# Mutations at the interface between an antibody Fv and RsfS

The target, ribosomal silencing factor RsfS from Ichthyocystis: MDDLLHQLIINTLETHKAQDVVFLDTSSFSTIFDSMIVASVGNPRHVQALGRYLVEALRKDKYQIVGVEGEGDGNWILIDAGVTIIHIMLTEVREYYAIEELWNKSPGSSRK

The starting Fv: VH: EVQLQESGAELMKPGASVKISCKATGYTFTDYYMEWIKQRPGHSLEWIGEIDPKKGYTYYNEKVKGKVTFTADASSNTAYMQLSSLTSEDSAVYYCARNKLGDSYWGQGTTLTVSS VL: DIELTQSPATLSVTPGDSVSLSCRASQSVVYLLHWYQQKSHESPRLLIKYTDELESGIPSRFSGSGSGTDFTLSINSVETEDFGVYFCQQAIPGRRTFGGGTKLDIK

In silico complex, binder last:
Amino acid sequence: MDDLLHQLIINTLETHKAQDVVFLDTSSFSTIFDSMIVASVGNPRHVQALGRYLVEALRKDKYQIVGVEGEGDGNWILIDAGVTIIHIMLTEVREYYAIEELWNKSPGSSRK
Amino acid sequence: EVQLQESGAELMKPGASVKISCKATGYTFTDYYMEWIKQRPGHSLEWIGEIDPKKGYTYYNEKVKGKVTFTADASSNTAYMQLSSLTSEDSAVYYCARNKLGDSYWGQGTTLTVSS
Amino acid sequence: DIELTQSPATLSVTPGDSVSLSCRASQSVVYLLHWYQQKSHESPRLLIKYTDELESGIPSRFSGSGSGTDFTLSINSVETEDFGVYFCQQAIPGRRTFGGGTKLDIK
């Protein structure tokens, strides 16, 4: 677990007014990544701005960015920071898909 | 048992409009988005978009902007996709689907043929 | 736009063989990758969701693996009912892309 990386991500999101920032330790459920951070905001422009701010913060501190998806539509941005995955979503999109339910179960559980 | 039943095959002329329906049974219609997917002969699947039948919000693939309109009628548990200004490029099988996390249900497909 | 490249385009196998089908994304999709099977004249059927989670009712001979840009669908001991076309899909809302497909022929 990279506490400095998580702290940078959470601080960046909170500084730029993301809501309901949730950290999930996924290391017991996934061999692909160790942690996931989910945040939401109320409009597409704010989703896009958060994505840009987070990418800039990660680059400034020399963290690897493997990929960024969804920047252009403002509904759901996925940022792959290697061991940590970040989801930035519209509030209604987050509520509908409820993706953190896939990962907040006992080890070995699937989505309910 | 969840079932999605689409309307029958359509033969249309270029420039016309067509409305394809998808009737849902076996679940609470307004609790799930309805997706639409296109498959041209010999081509892969192409996601067109989806509608929230409770709130009426629609989400479209940018490639179909201005071509496609989704609606939903909660009283009949039916989703609709309207295609306008038809061209031969619109000839395809069109599927409705409910593909939320952990679930996957597809209609049988509606074949649209646009002939000059 | 993310492109999904599937290979090979066609794979001919004898029942009982084990095979792997490849899907490569032009950019990382992390884990948001699904696999579908489509038999002739049928709607697609979801096989594997989120890289490696087997859909309910799918035989355990199917499995998925991969991460980032490189993903694999594996079939252990192919059965005659498995032939058809296999598609990968990245599932981020607002832009969902399918691969071009791999046709599995049984010979």
């Amino acid at each position: 677990m990279d506490d400095l990386l998580h702290q940078l991500i959470i601080n960046t999101l909170e500084t730029h007014k993301a809501q309901d920032v949730v950290f999930l330790d996924t290391s017991s459920f996934s061999t692909i990544f160790d942690s996931m951070i989910v945040a939401s905001v109320g409009n597409p422009r704010h989703v896009q701005a958060l994505g840009r701010y987070l990418v800039e913060a990660l680059r400034k501190d020399k963290y690897q960015i493997v990929g960024v998806e969804g920047e252009g539509d403002g509904n759901w941005i996925l940022i792959d920071a290697g061991v940590t995955i970040i989801h930035i979503m519209l509030t209604e999109v987050r509520e509908y898909y409820a993706i953190e339910e896939l990962w907040n179960k006992s080890p070995g559980s699937s989505r309910k | 048992e969840v079932q999605l039943q689409e309307s029958g095959a359509e033969l249309m002329k270029p420039g016309a409009s067509v409305k394809i329906s998808c009737k849902a049974t076996g679940y609470t219609f307004t609790d799930y988005y309805m997706e639409w997917i296109k498959q041209r002969p010999g081509h892969s699947l192409e996601w067109i978009g989806e509608i929230d039948p409770k709130k009426g919000y629609t989400y479209y693939n940018e490639k179909v902007k201005g071509k496609v309109t989704f609606t939903a009628d909660a009283s009949s548990n039916t989703a609709y996709m309207q295609l306008s200004s038809l061209t031969s490029e619109d000839s395809a099988v069109y599927y409705c689907a409910r593909n939320k996390l952990g679930d996957s249900y597809w209609g049988q497909g509606t074949t649209l043929t646009v002939s000059s | 736009d993310i492109e999904l490249t599937q290979s090979p385009a066609t794979l001919s196998v004898t029942p009982g063989d084990s095979v792997s089908l490849s899907c490569r994304a032009s950019q990382s999709v992390v884990y948001l990758l699904h696999w579908y099977q489509q038999k002739s004249h049928e709607s697609p059927r979801l096989l594997i969701k989120y890289t490696d989670e087997l859909e309910s009712g799918i035989p355990s001979r199917f499995s998925g693996s991969g991460s980032g840009t490189d993903f694999t669908l594996s079939i252990n001991s192919v059965e005659t009912e498995d032939f058809g076309v296999y598609f990968c899909q990245q599932a981020i809302p607002g832009r969902r892309t399918f691969g071009g497909g791999t046709k599995l022929d049984i010979k």

Residues are numbered sequentially along each chain. Binder residues are marked HC (heavy chain) or LC (light chain), and unmarked residues are the target's.

Initially, LC CDR-L1 lay against F33, W103 and the strand residues M36, L78, D80, I85 and H87, while the HC met helical Y96 and Y97. All structures and outcomes here were computed, and none was measured experimentally.

## LC V30P + LC E55A

This pair ranked higher than the start and became the current lead. In CDR-L1, proline kept valine's contacts with L78, D80 and I85 but lost F33, and may have stiffened the loop. LC position 55 made no steady contact before or after, and neither mutation's share was isolated.

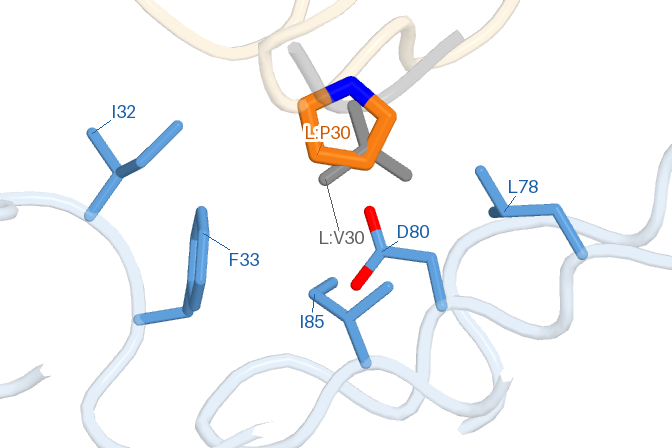
LC V30P near F33, L78, D80 and I85, with the old side chain gray, the new orange and target residues blue. Only one of the repeated predictions is pictured each time, with dashes for its possible hydrogen bonds; the text goes by what most predictions agree on, which may be fewer bonds.

## LC Y31S + LC I92R

The combination ranked lower. LC Y31 had packed against F33, M36, H87 and W103 and hydrogen-bonded to H87, whereas serine only grazed W103. The pose shifted, and a new salt bridge from LC R92 in CDR-L3 to E69 apparently could not compensate.

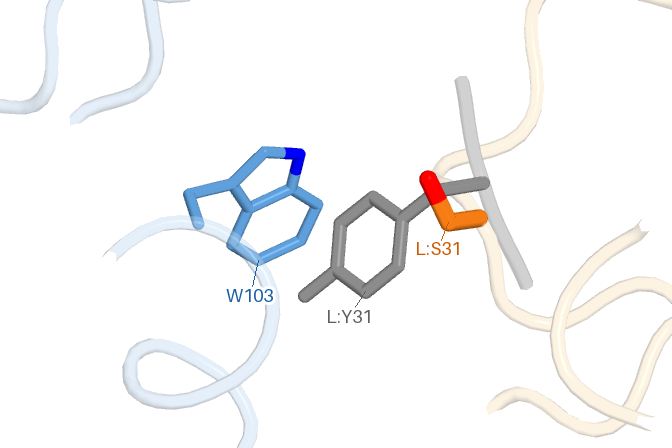
LC Y31S beside W103, with the old binder laid onto the new pose.

## HC K100I + HC L101A

These CDR-H3 mutations were predicted to be severely damaging. Isoleucine packed against Y97 but could not reproduce lysine's hydrogen bond to the Y96 backbone, and alanine gave up most of leucine's contact with Y97.

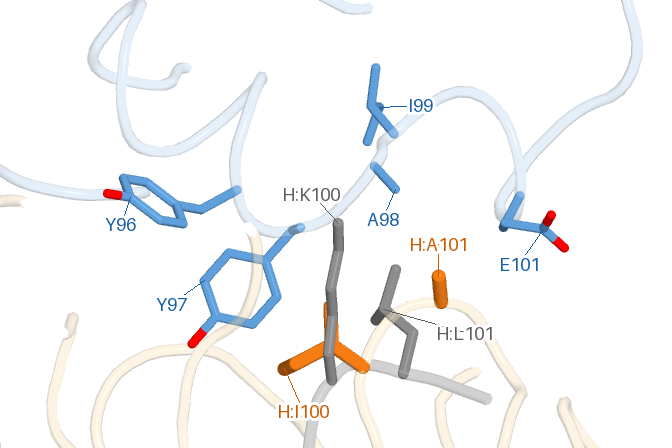
HC K100I + HC L101A near Y96, Y97 and I99.

## LC Y31W + LC L32K

This variant ranked below the current lead. In a shifted pose, tryptophan met W76, L78 and I99 instead of tyrosine's partners, while LC K32 reached W103. The H87 hydrogen bond disappeared, suggesting that aromatic bulk alone was insufficient.

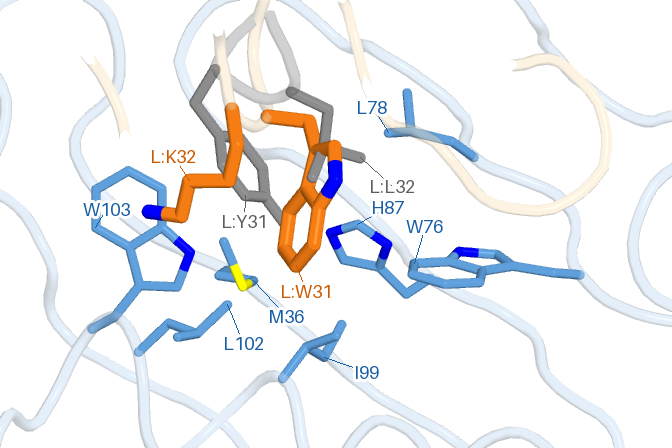
LC Y31W + LC L32K among W76, L78, H87 and W103.

## HC Y33L + LC S28T

Together, these were expected to hurt greatly. Leucine in CDR-H1 preserved the packing and backbone hydrogen bond with Y96, but HC K100 lost its own bond there. Threonine in CDR-L1 traded serine's hydrogen bond to D80 for contact with V66.

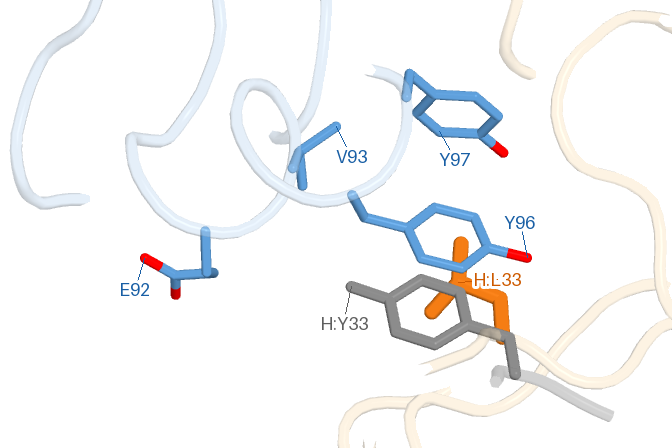
HC Y33L beside Y96 and Y97.

## HC D31H + LC P93Y

The design ranked far lower, and its pose could not be predicted reliably. HC D31 had only brushed Y96, whereas LC P93 in CDR-L3 had rested against W76 and Y97, where tyrosine may have been too large.

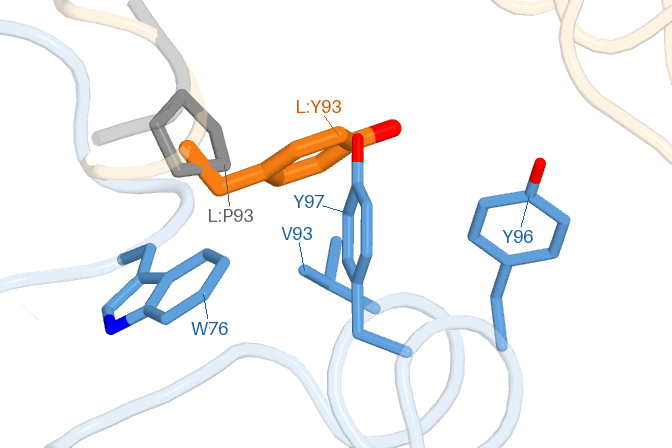
LC P93Y near W76 and Y97, with the variant laid onto the earlier pose.

## LC P30F + LC L32F

Two phenylalanines in CDR-L1 were predicted to be highly damaging, leaving the pose uncertain. Both replaced smaller residues near L78, so crowding was plausible, though no dependable contacts were available to confirm it.

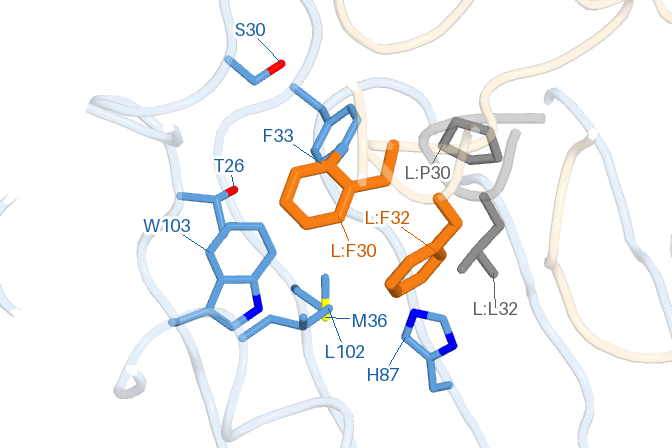
LC P30F + LC L32F with F33, M36, H87 and W103.

## HC L101I + LC P30V

This pair ranked lower. Isoleucine kept Y97 and added I99, while the restored valine gained F33 but lost L78 and D80. That was consistent with a preference for proline, without isolating it.

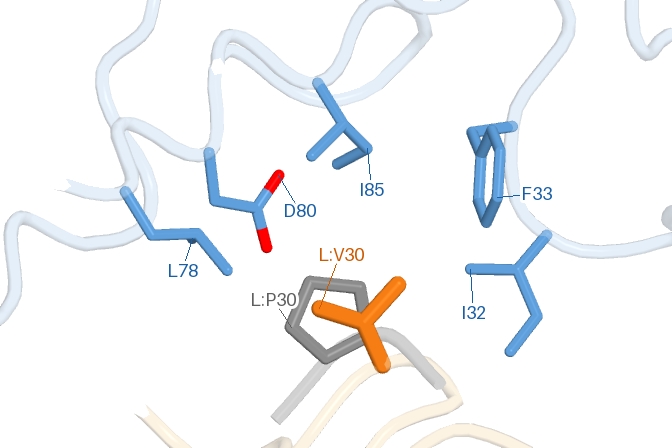
LC P30V near F33, L78, D80 and I85.

## LC R95K

The mutation was predicted to be tolerated, ranking about level, and was not carried forward. The CDR-L3 arginine had merely skimmed E69, G70, G72 and D73, so lysine's lack of steady contact presumably cost little.

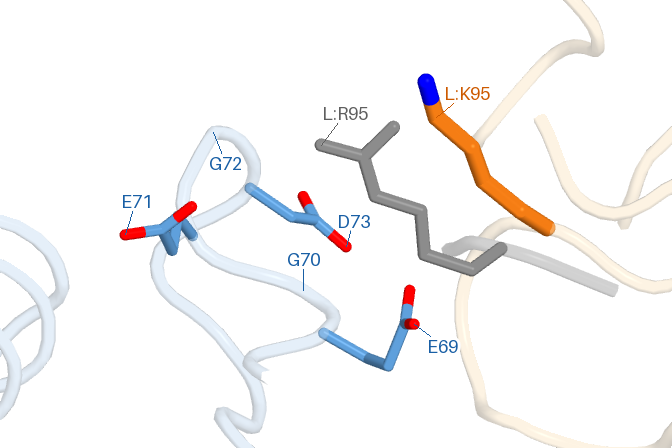
LC R95K near E69, G70, G72 and D73.

## LC P30F

Alone, this mutation ranked far lower. Phenylalanine retained L78, D80 and I85, so its own contacts did not explain the drop. Neighbouring LC Y31, however, stopped packing against H87, hinting at a disturbed loop.

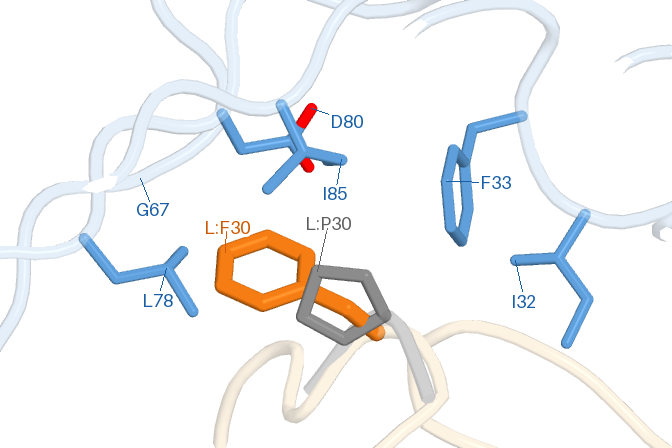
LC P30F against L78, D80 and I85.

## HC Y59R + HC L101R

The two arginines were predicted to be advantageous, and this design became the current lead. In CDR-H2, HC R59 exchanged tyrosine's packing against N75 for a salt bridge with D73, while HC position 101 moved from Y97 to A98. The charge pairing may have outweighed the loss of the HC K100 hydrogen bond to Y96.

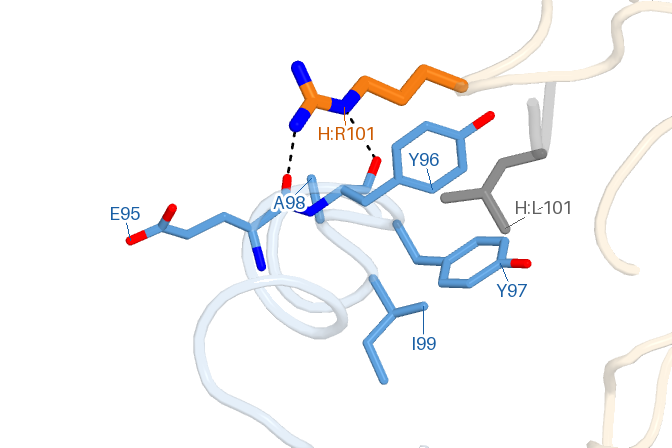
HC L101R near Y97 and A98.

## LC Q27R

This CDR-L1 mutation ranked higher and joined the current lead. Glutamine had scarcely reached E69, whereas the longer, positive arginine formed a salt bridge, the likely source of the gain. HC K100 also recovered its Y96 hydrogen bond, and HC R101 packed against Y97.

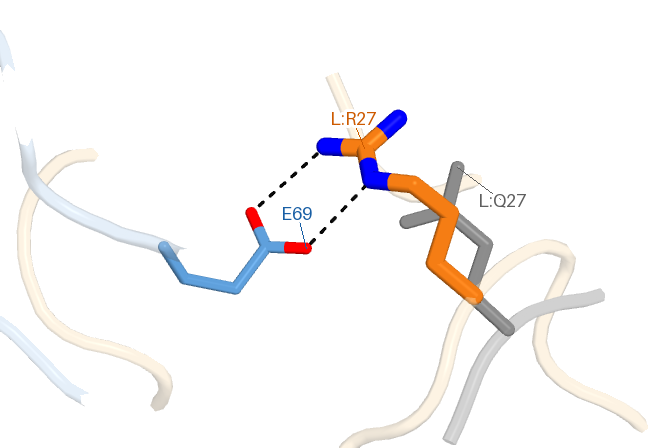
LC Q27R beside E69.

## HC R101L + LC G94L

The pair was expected to hurt badly. In the current lead, HC R101 formed a salt bridge with E101 and hydrogen bonds to the Y97 and K112 backbones; leucine kept only packing against Y97. In CDR-L3, LC L94 met W76 as the pose shifted.

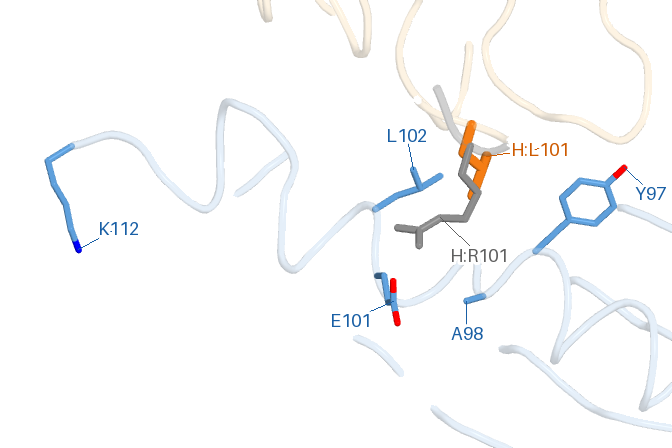
HC R101L near Y97, A98, E101 and K112.

## LC G94L

By itself, this mutation also ranked far lower, so the preceding drop could not be pinned on HC R101L. Glycine had just grazed D73, whereas leucine packed against W76, I77 and L78. The pose shifted and LC P30 lost L78, suggesting that the added side chain displaced useful contacts.

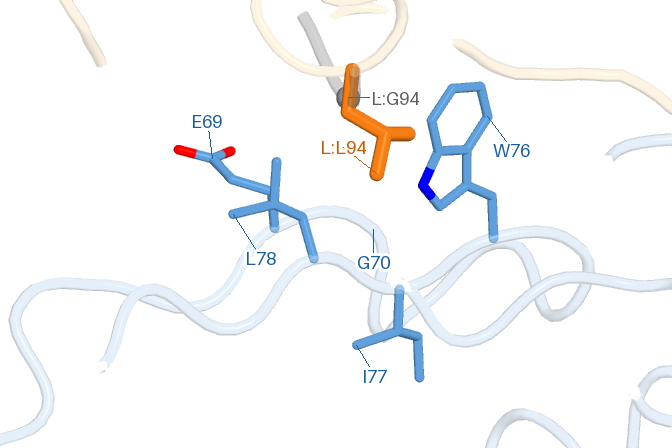
LC G94L near W76, I77 and L78, with the old binder laid onto the new pose.

## HC R59Y + LC Y31E

A large fall in rank followed. Tyrosine returned to N75, forfeiting the D73 salt bridge. Glutamate, a poor chemical match for the largely hydrophobic patch that LC Y31 had covered, only brushed F29 and W103 in a shifted pose.

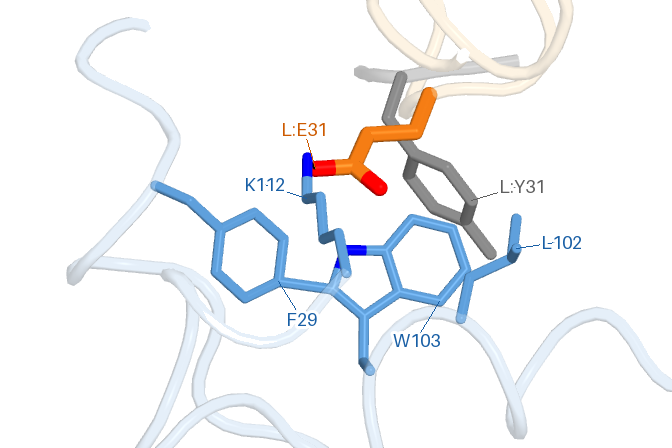
LC Y31E near F29 and W103, with the old binder laid onto the new pose.

## LC P30F + LC G94L

Combined, these were predicted to be very damaging, as each had been separately. No reliable pose emerged, so the effect of the added bulk on individual contacts remained unknown.

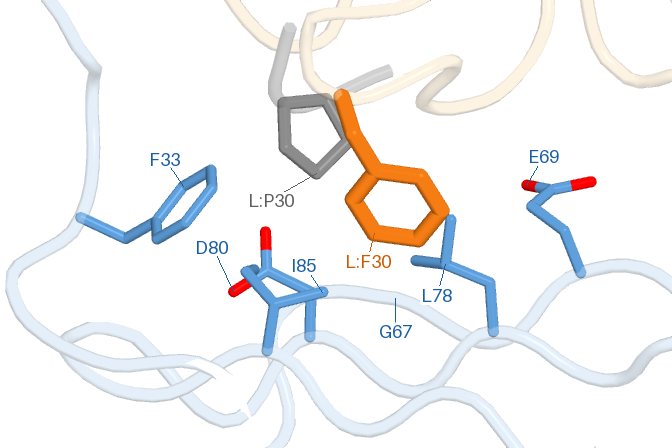
LC P30F near F33, L78, D80 and I85.

## LC Y31M + LC E53M

The two methionines ranked far lower. Of tyrosine's partners, LC M31 kept only W103, lacking both the ring and the hydroxyl. In CDR-L2, LC M53 lost glutamate's packing against R111 and its hydrogen bond to the K112 backbone.

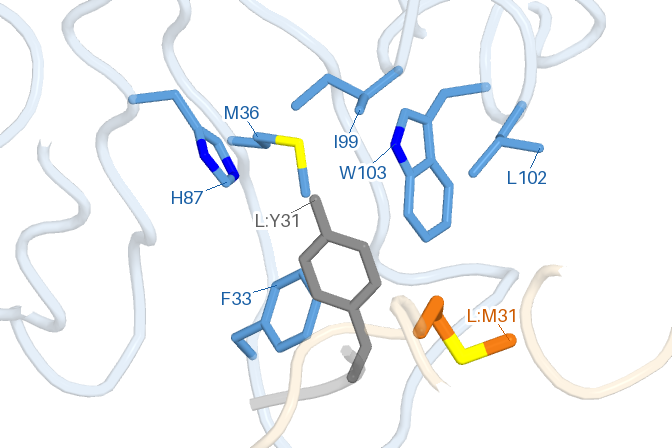
LC Y31M near F33, M36, H87 and W103.

## HC K55R

This conservative CDR-H2 mutation was expected to hurt. Arginine kept lysine's salt bridge with E92 and added packing there, so local contacts offered no explanation. Elsewhere, a backbone hydrogen bond between LC Y50 and R111 was lost.

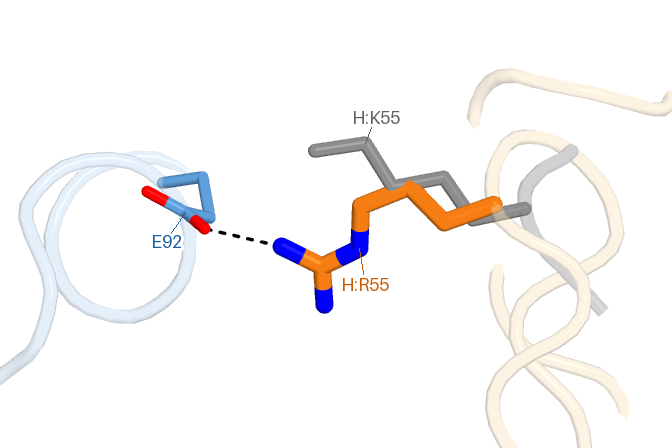
HC K55R beside E92.

## What the predictions favored against RsfS

The best design carried HC Y59R + HC L101R + LC Q27R + LC V30P + LC E55A. It ranked far above the start, with a confidently predicted interface.

Its sequence: VH: EVQLQESGAELMKPGASVKISCKATGYTFTDYYMEWIKQRPGHSLEWIGEIDPKKGYTRYNEKVKGKVTFTADASSNTAYMQLSSLTSEDSAVYYCARNKRGDSYWGQGTTLTVSS VL: DIELTQSPATLSVTPGDSVSLSCRASRSVPYLLHWYQQKSHESPRLLIKYTDELASGIPSRFSGSGSGTDFTLSINSVETEDFGVYFCQQAIPGRRTFGGGTKLDIK

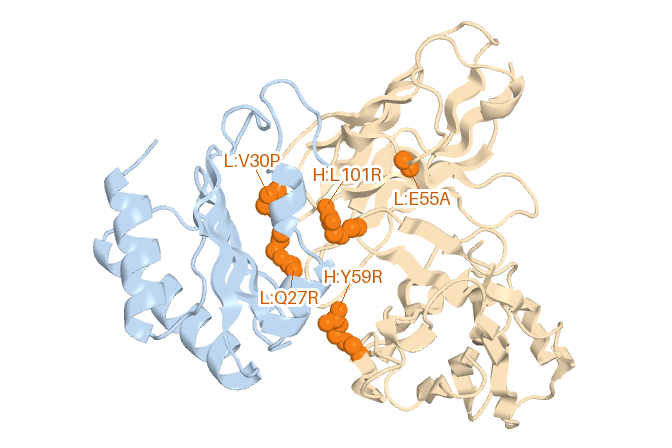
The final complex, with the target pale blue, the binder pale orange and side chains differing from the start as orange spheres.

The predictions favored a snug hydrophobic core. Compact LC P30 covered F33, L78 and I85, while LC Y31 supplied a ring for M36 and W103 and a hydrogen bond for H87. Every variant replacing that tyrosine ranked lower, though each carried a second mutation. LC P93 met W76 and L78, HC Y33 and HC K100 held Y96, and LC S28 hydrogen-bonded to D80.

Around this core, the predictions favored complementary charge: LC R27 for E69, HC R59 for D73, HC R101 for E101 and HC K55 for E92, where lysine outranked arginine. Acidic LC D52 and LC E53 met R111 and K112. The clearest things to avoid were phenylalanine at LC position 30 and leucine in place of LC G94, where extra bulk was predicted to be strongly damaging even though it packed against the target.